A tryptophan near the end of the target chain lies among helical leucines and phenylalanines, offering a binder both a broad ring to lean on and a hydrogen-bond donor. The target is a bacterial chitooligosaccharide deacetylase, and its partner is an 86-residue minibinder. All structures and binding effects here come from computation, not experiment.

Target sequence: MNRRKTAIFKAGLDALHFCRAHLALAPFTAGSGVIFTLHHVLPGSPADFAPNRILAITPEFLEATVLAIRAAGLDIVSLDEARRRLLQGDDRRFACLTFDDGYRDNLVYAWPVLRRLEAPFCIYVTTCLPDHTAEPWWLILERVIAGTDRLSEPMGRGSAPLDCGNLDQKYAVYEIVYWWLRRRSEPERRAVARGLAARHGLDVRAMVAELALSWQELAELAADPLVTIGAHTVDHPMLGALPEAEAEYQMAESRRRIAERIGIRPQHFAYPYGDPASAGPREFALAARLGFATAVTTRPGVVFPDHRAHLSALPRVSLNGDYQSRKYLDLYLTGAPFALWRGFRRVDAA

Starting binder: SPDDLKVTIKPKKDKDNYTFTNDIEFDGEKYEQDLTFDKEDFASLFGLDDDDDDGDDKLFFYLEALSVIAAYFYVVFYDNDYYDYY

Structure prediction before any mutation:
């Protein structure tokens, strides 16, 4: 996230908190429930250069999150139960804990906490990760920038080098190259990331083998009735940027591989990146046609009763690693920040 | 920083609603946000009734404050900065 905008967001949250406006708005804004987006659960503090720290929370904050949700009167439930409540008009408010990609720290650090607290959760698996064929370009970019003072050909062949010899430069370069890569085709993005890894001696397969859950570890998790395994595509592409047949392949093939490798046919899907450019009405229709019971975006919002007609476009609330505070959790659970952003419009499926 | 956020509020009222257009400028970028508040719903929410001579003025003041706060979230969510998922 842009660090200047992080200060803006915290100021807005602090203003709501100080005025108690979030409590006053809650009858209109809290909705039926909240689906949380998580990625990593890692102990300790991040390094000084860690742009991807926004994807990580501590095990202690995960526990605090469970306790805050329950203290606010919400039930922590599976996606199947959340869907049932929406379809049947059950007005008991719910929360779902959902993890994207399938990182090994979910087993090592998240599962012990959530099992002890008896909290259901979902892992949306990007199948190239447990296959150990993944090339996670955002992690490659982070590690390469961390290890150098000057990034050669950072935006494709012949591009001007970028200086990143100090912390501020490293963050600036990460943001510039990240968004440039987000706007590339899948083959170009992959080729640039490979080139960066090769020039800087990064062993991508070793990195992935350390980071990713194995299929055996996923099977172990799936045996726990608290754990739901969902699908998150094969290669983590921007689905909206693909031809429809390729987008459909990515969605359906991830489901097939999970069923083949661990014997579970996923009923729940999460769109990679999940913003409007990555997933829109075409992708929502694809998820429904493929028979996914729910599909979630990263569009900010709580879930309202009207979402029963939009189960393939459910919004989520990120537990961003730069916002690990009980105060912010309490604000998110009221839905007020998201309602104010949306002008009190409840469904975002366009 | 928060000090670089500039908000100009243009209220518009009709029989049933207050509508606020926020003209927002941050970091050289410009945004426009529309917010519509149902008068009856929000008067009820804030515990304001017809017997309070100051109730309509209090309602407008509260909604204006909410519109300012909403601008902070609009800048962040409009540019997809909270959505930076990988």
């Amino acid at each position: 996230m842009n660090r200047r905008k992080t200060a803006i967001f915290k100021a807005g949250l602090d203003a709501l908190h100080f005025c108690r406006a979030h409590l006053a708005l809650a009858p209109f804004t809290a909705g039926s429930g909240v689906i949380f987006t998580l990625h990593h659960v890692l102990p300790g503090s991040p390094a000084d250069f860690a742009p991807n720290r926004i994807l990580a929370i501590t095990p202690e904050f995960l526990e605090a999150t469970v306790l805050a949700i329950r203290a606010a009167g919400l039930d922590i439930v599976s996606l199947d139960e959340a869907r049932r409540r929406l379809l049947q008009g059950d007005d008991r408010r719910f929360a779902c804990l959902t993890f994207d990609d399938g990182y090994r720290d979910n087993l090592v650090y998240a599962w012990p906490v959530l099992r002890r607290l008896e909290a259901p959760f979902c892992i949306y698996v990007t199948t190239c990760l447990p296959d150990h064929t993944a090339e996670p370009w955002w992690l490659i970019l982070e590690r390469v920038i961390a290890g150098t003072d000057r990034l050669s050909e950072p935006m494709g062949r012949g591009s001007a080098p970028l200086d990143c010899g100090n912390l501020d430069q490293k963050y600036a370069v990460y943001e510039i190259v990240y968004w440039w890569l987000r706007r590339r085709s899948e083959p170009e993005r992959r080729a640039v990331a490979r080139g960066l890894a090769a020039r800087h001696g990064l062993d991508v397969r070793a990195m992935v083998a350390e980071l990713a859950l194995s299929w055996q570890e996923l099977a172990e998790l799936a045996a726990d009735p608290l754990v739901t395994i969902g699908a998150h595509t094969v290669d983590h592409p921007m689905l909206g940027a693909l031809p429809e047949a390729e987008a459909e392949y990515q969605m359906a093939e991830s489901r097939r591989r999970i069923a083949e490798r661990i014997g579970i046919r996923p009923q729940h899907f999460a769109y990679p990146y999940g913003d409007p450019a990555s997933a829109g009405p075409r992708e929502f229709a694809l998820a429904a046609r493929l028979g996914f019971a729910t599909a979630v975006t990263t569009r900010p919002g709580v879930v309202f009763p009207d979402h029963r007609a939009h189960l393939s476009a459910l919004p989520r609330v990120s537990l961003n690693g730069d916002y690990q505070s009980r105060k912010y959790l309490d604000l998110y659970l009221t839905g007020a920040p998201f309602a104010l952003w949306r002008g009190f419009r409840r469904v975002d499926a366009a | 920083s928060p000090d670089d956020l500039k908000v100009t509020i243009k209220p518009k009222k009709d029989k049933d609603n207050y509508t606020f257009t926020n003209d927002i400028e941050f970091d050289g970028e410009k945004y426009e946000q529309d917010l519509t508040f149902d008068k009856e719903d929000f008067a009820s929410l804030f515990g304001l009734d017809d017997d309070d001579d100051d109730g309509d003025d209090k309602l407008f003041f509260y909604l204006e404050a909410l519109s300012v706060i909403a601008a902070y979230f609009y800048v962040v969510f409009y540019d997809n900065d909270y959505y930076d998922y990988y």

Each design makes replacements in the parent sequence, the best binder so far, and is compared with it.

## Design 1: positions 37 and 84

Phe37→Glu replaces a ring on the binder's third strand that rests on target Phe344. Asp84→Ser changes a tail residue that grazes target Leu55. With these replacements, affinity will probably fall sharply, so the parent stays.

Ser84's backbone hydrogen-bonds to target Arg182, but Glu37 hardly reaches Phe344, and binder Phe42 loses that contact too. Disrupting this aromatic cluster with a charge is the likely cost.

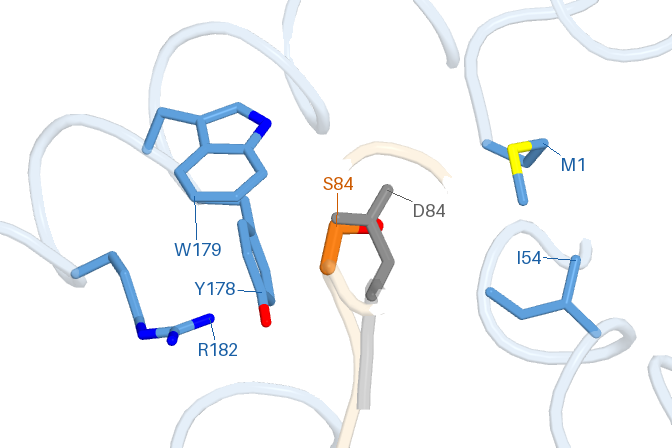
Asp84→Ser, with the old side chain gray, the new one orange, and target residues including Trp179 and Arg182 blue. Here and below, any dashes link polar atoms that lie close in one sampled model; the discussion ignores those that don't recur across predictions.

## Design 2: positions 69 and 70

Ile69→Gln and Ala70→Trp alter the binder's second helix, where isoleucine meets target Ala15 and Leu16, and alanine meets target Leu340. Against the target, they make for a much worse predicted binder and are dropped.

No reliable bound arrangement emerges, so new contacts are unknown. Polarity and bulk may both fit poorly on this nonpolar face.

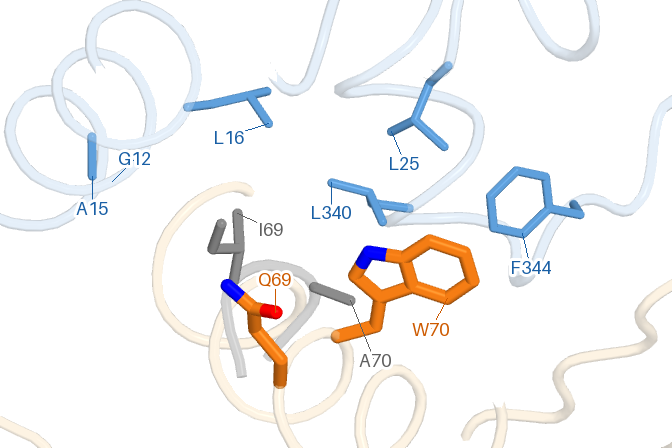
Ile69→Gln and Ala70→Trp with target Ala15, Leu16 and Leu340.

## Design 3: positions 2 and 5

Pro2→Phe and Leu5→Trp enlarge residues in the binder's opening loop. Proline touches target Ala7 and Ala11, and leucine touches target Ile8. The predicted effect on binding is strongly negative, and the parent stands.

Both rings meet Ile8, and Phe2 keeps Ala7, but binder Val76 loses Ile8 and binder Phe73 loses target Trp341. The rings may be displacing the second helix.

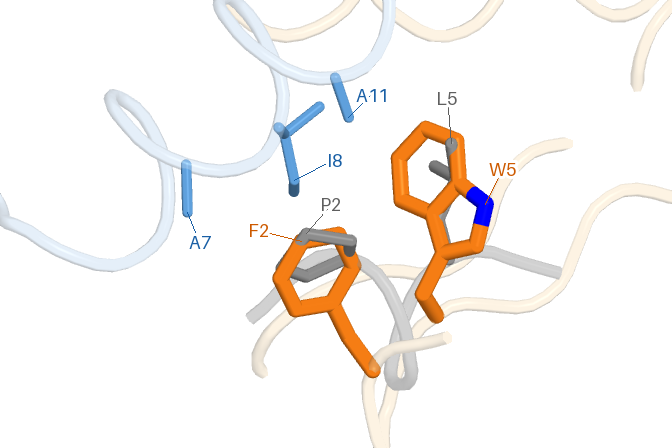
Pro2→Phe and Leu5→Trp with target Ala7, Ile8 and Ala11.

## Design 4: positions 77 and 82

Phe77→Val shrinks a second-helix residue nestled among target Phe9, Pro300, Phe338 and Trp341. Tyr82→His replaces a tail residue that touches target Met1 and Phe9 and hydrogen-bonds to the target's Ser318 backbone. In summary, predicted binding heads steeply downward, and neither is kept.

Val77 retains only Trp341, while His82 shifts to Pro300 and Trp341. Valine probably underfills the pocket, though tyrosine's lost contacts may also matter.

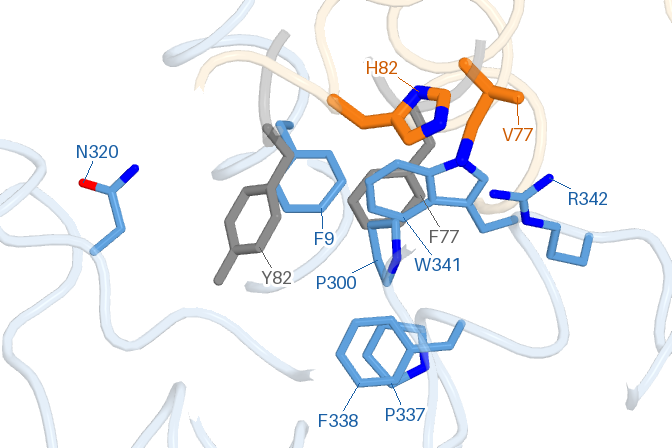
Phe77→Val and Tyr82→His with target Phe9, Pro300, Phe338 and Trp341.

## Design 5: positions 2 and 33

Pro2→Val changes the loop residue beside target Ala7 and Ala11. Gln33→Lys removes a third-strand amide that hydrogen-bonds to the backbone of target Leu340. When these are tried, modelled binding holds about steady, and the parent is retained.

Val2 moves onto target Ile8, and Lys33 only brushes target Trp341. New packing along the second helix may offset the lost hydrogen bond.

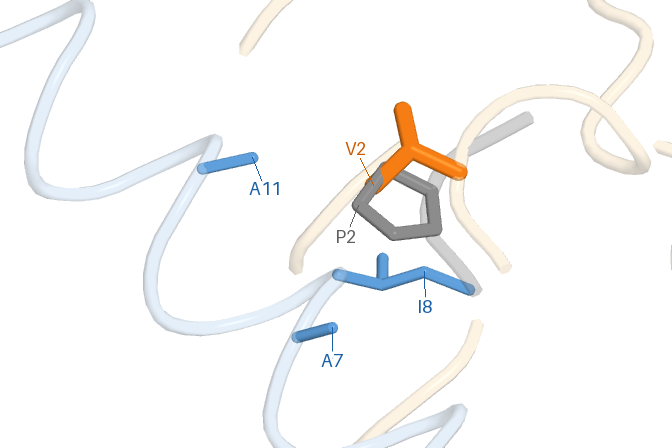
Pro2→Val with target Ala7, Ile8 and Ala11.

## Design 6: positions 76 and 81

Val76→Gln alters a helix residue lying against target Ile8 and Phe9. Asp81→Arg reverses a tail charge that forms a salt bridge with target Lys5. Put simply, this binder is expected to stick far less tightly, and it is set aside.

Gln76 keeps only Phe9. Arg81 reaches target Trp179 but puts positive charge near Lys5. Repulsion and poorer nonpolar packing plausibly both contribute.

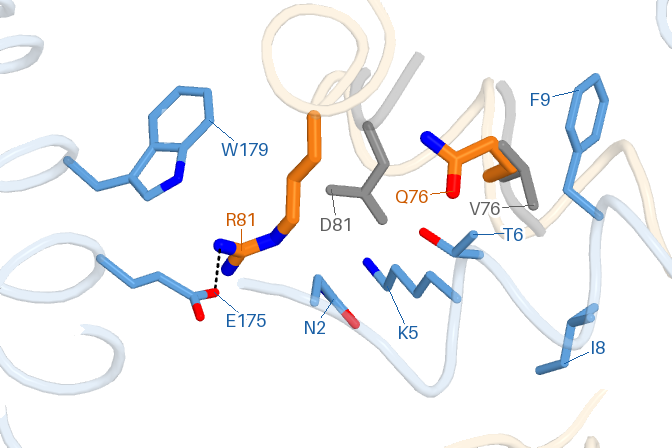
Val76→Gln and Asp81→Arg with target Lys5, Ile8, Phe9 and Trp179.

## Design 7: positions 75 and 83

Val75→Leu lengthens a helix residue that skims target Lys5, and Tyr83→Leu replaces a tail ring resting on target Pro300. With this pair, affinity is expected to decrease, so the parent stays.

Leu83 still meets Pro300. Leu75 gains target Lys5 and Ile8, but binder Val76 loses Ile8, suggesting that one helix residue merely crowds out its neighbor.

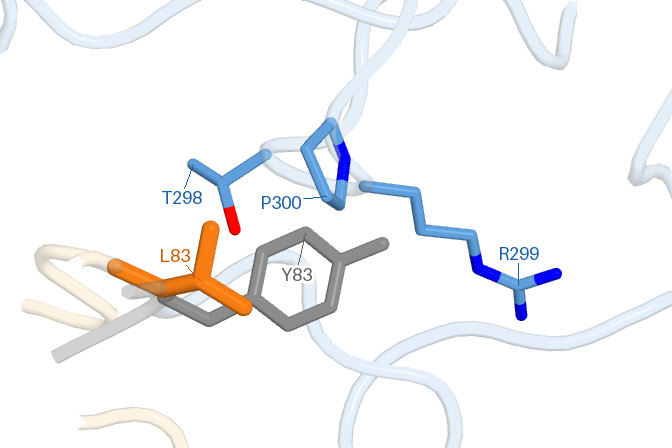
Tyr83→Leu with target Thr298, Arg299 and Pro300.

## Design 8: positions 74 and 86

Tyr74→Asn removes a helix ring that leans on target Trp341. Tyr86→Lys replaces the binder's last residue, which sits among target Asn52, Leu55, Trp138 and Tyr178. Against the target, the pair makes for a worse predicted binder and is discarded.

Asn74 still touches Trp341, though binder Phe73 no longer does. Lys86 keeps only Trp138, probably because a slender, charged chain cannot cover the surface that a ring does.

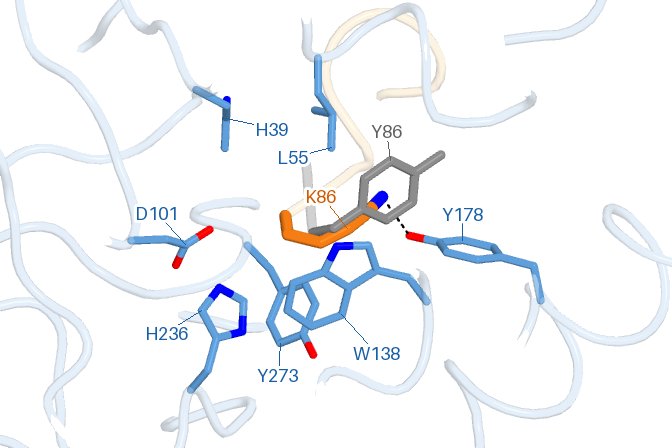
Tyr86→Lys with target Leu55, Trp138, Tyr178 and His236.

## Design 9: positions 83 and 84

Tyr83→Asp and Asp84→Ser move a negative charge along the tail, where tyrosine contacts target Pro300 and aspartate grazes target Leu55. The computed effect on binding is roughly neutral, and the parent is unchanged.

Asp83 hydrogen-bonds to target Ser318. Ser84 touches target Trp179 and bonds through its backbone to target Arg182. These gains may balance the missing ring.

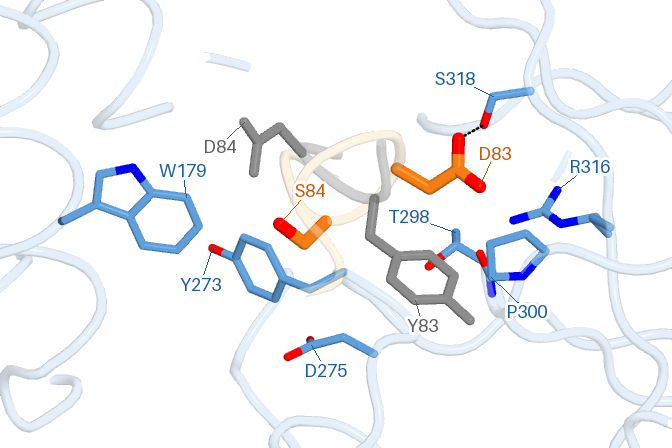
Tyr83→Asp and Asp84→Ser with target Trp179, Pro300 and Ser318.

## Design 10: positions 78 and 84

Tyr78→Glu changes the end of the second helix, where tyrosine scarcely meets target Trp341. Asp84→Ser again replaces the acid near target Leu55. In summary, the predicted direction of binding is upward, and this becomes the parent sequence.

Glu78 hydrogen-bonds to Trp341, presumably through the indole NH, and the backbone of binder Val75 bonds to target Lys5. Ser84 makes only glancing contacts. Glutamate's new bond is an attractive explanation, but neither replacement is tested alone.

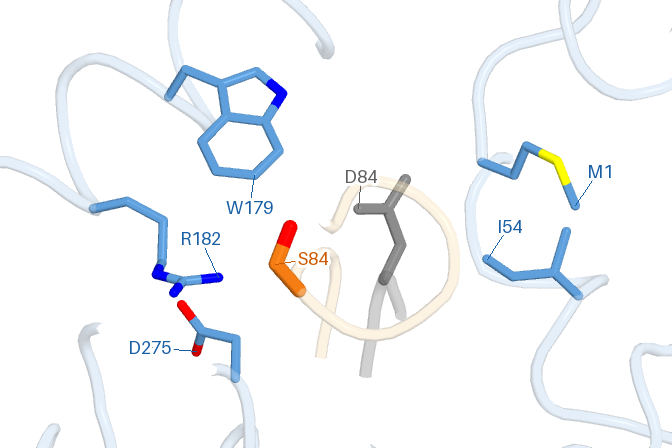
Asp84→Ser with target Trp179, Arg182 and Asp275.

## Design 11: positions 35 and 73

Leu35→Met changes a third-strand residue that brushes target Leu340 and Gly343. Phe73→Val shortens a helix residue surrounded by target Phe9, Gly12, Leu13, Leu16, Pro337, Leu340 and Trp341. When these are tried, modelled binding drops sharply, and both are rejected.

Met35 behaves much like leucine, but Val73 reaches only Phe9. The likely cause is an emptied hydrophobic pocket, where the ring had bridged helices from both ends of the target chain.

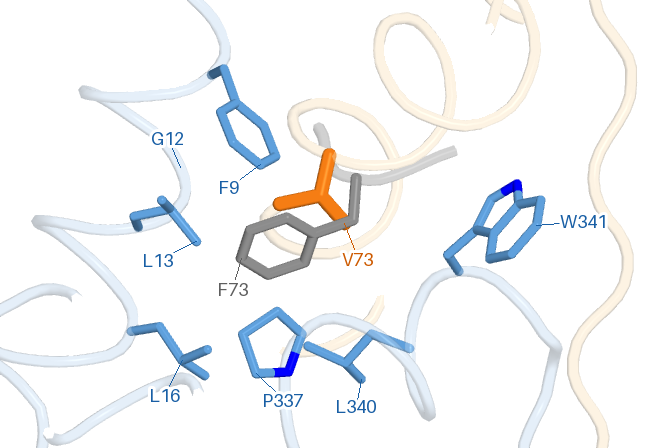
Phe73→Val with target Phe9, Leu13, Leu16, Leu340 and Trp341.

## Design 12: positions 33 and 77

Gln33→Trp replaces the strand residue bonded to the target's Leu340 backbone. Phe77→Trp enlarges the ring among target Phe9, Pro300, Pro337, Phe338 and Trp341. Put simply, the binder is predicted to hold on far less tightly, so the parent stays.

Trp33 finds no stable partner. Trp77 keeps the same neighbors, but binder Phe73 loses Trp341 and binder Val75 loses its bond to target Lys5. Crowding, the lost strand bond, or both may be responsible.

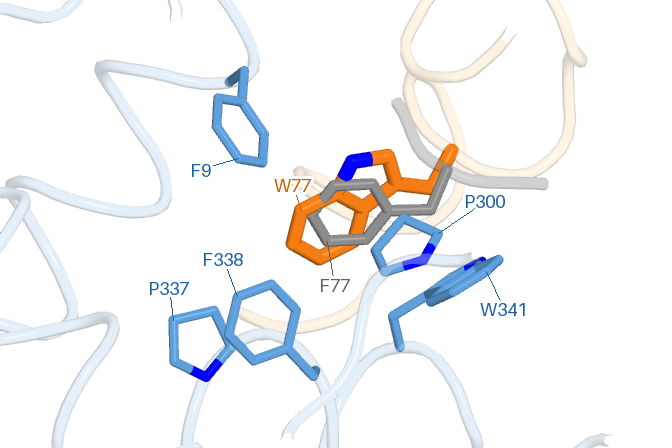
Phe77→Trp with target Phe9, Pro300, Phe338 and Trp341.

## Design 13: positions 2 and 70

Pro2→Ala trims the loop residue that, in this parent, touches target Ala7, Ile8 and Ala11. Ala70→Arg puts a long, charged chain where the helix meets target Leu340. With these replacements, predicted affinity decreases greatly, and neither is carried forward.

Ala2 makes only faint contact. Arg70 hydrogen-bonds to the backbone of target Leu340 and Trp341, yet binder Gln33 loses its bond there, and the first helix loses contacts with target Pro27 and Phe28. Making room for arginine may cost more than its bonds return.

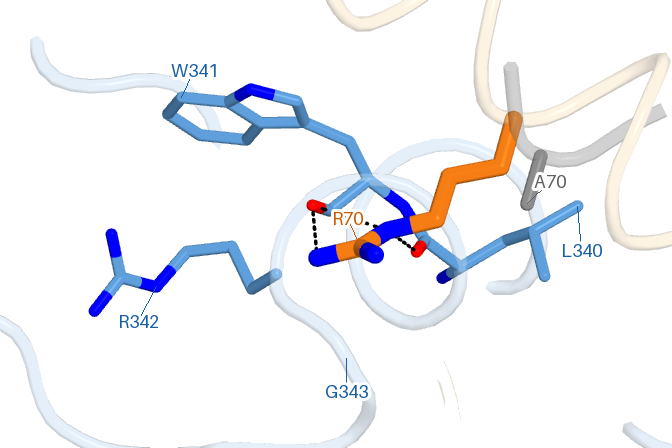
Ala70→Arg with target Leu340, Trp341, Arg342 and Gly343.

## Design 14: positions 26 and 77

Phe26→Leu replaces a second-strand ring lying against target Arg4, Lys5 and Ile8. Phe77→Leu changes the helix ring among target Phe9, Pro300, Pro337, Phe338 and Trp341. The predicted effect on binding is positive, and both are kept.

Leu26 retains Arg4 and Ile8, and Leu77 retains all but Pro337. Binder Val76 and Asp79 now press against Lys5, and binder Ile69 reaches target Gly12. Leucine at 77 may fill the pocket better than valine while letting the helix settle closer than either ring does, though its share cannot be separated from that of Leu26.

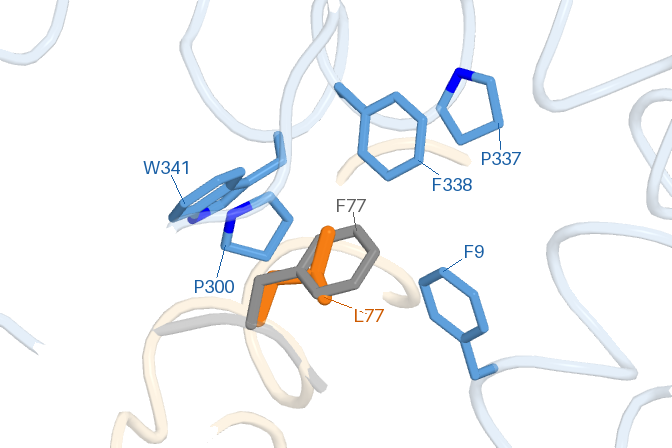
Phe77→Leu with target Phe9, Pro300, Phe338 and Trp341.

## What the target wants

Design 14 is the best overall. It carries Phe26→Leu, Phe77→Leu, Tyr78→Glu and Asp84→Ser, and is predicted to bind far better than the starting binder.

Final sequence: SPDDLKVTIKPKKDKDNYTFTNDIELDGEKYEQDLTFDKEDFASLFGLDDDDDDGDDKLFFYLEALSVIAAYFYVVLEDNDYYSYY

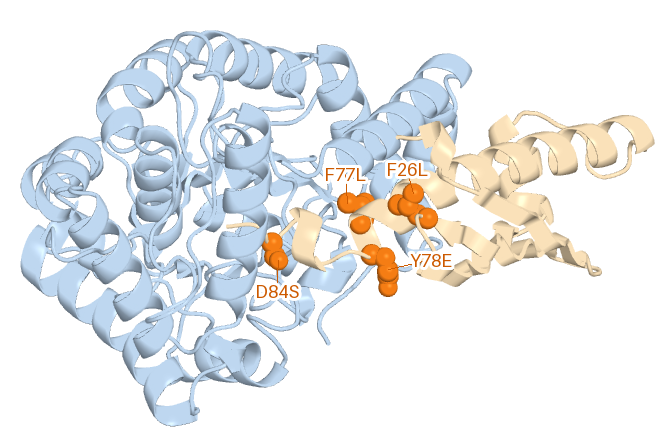
The final complex, with the target pale blue, the binder pale orange, and side chains that differ from the start as orange spheres.

Since replacements come in pairs, preferences at single positions are inferences. The predictions favor a closely fitted hydrophobic face on the binder's second helix: a large ring at 73, nonpolar Ile69 and Val76, a small residue at 70, and medium-sized leucine at 77, accompanied by leucine at 26 on the second strand. They also favor rings at binder positions 37, against target Phe344, and 86, near target Trp138 and Tyr178.

Around this core, they favor a hydrogen-bond acceptor at binder position 78 for target Trp341, together with serine at 84, and acids at 79 and 81, which in the final complex pair with target Lys5 and Arg183. Binder positions 2, 33 and 83 appear to tolerate some change. The predictions argue against valine at 73 or 77, polar groups in the hydrophobic patches, positive charge near target Lys5, and added bulk that wins local contacts while disturbing the fit of the helix.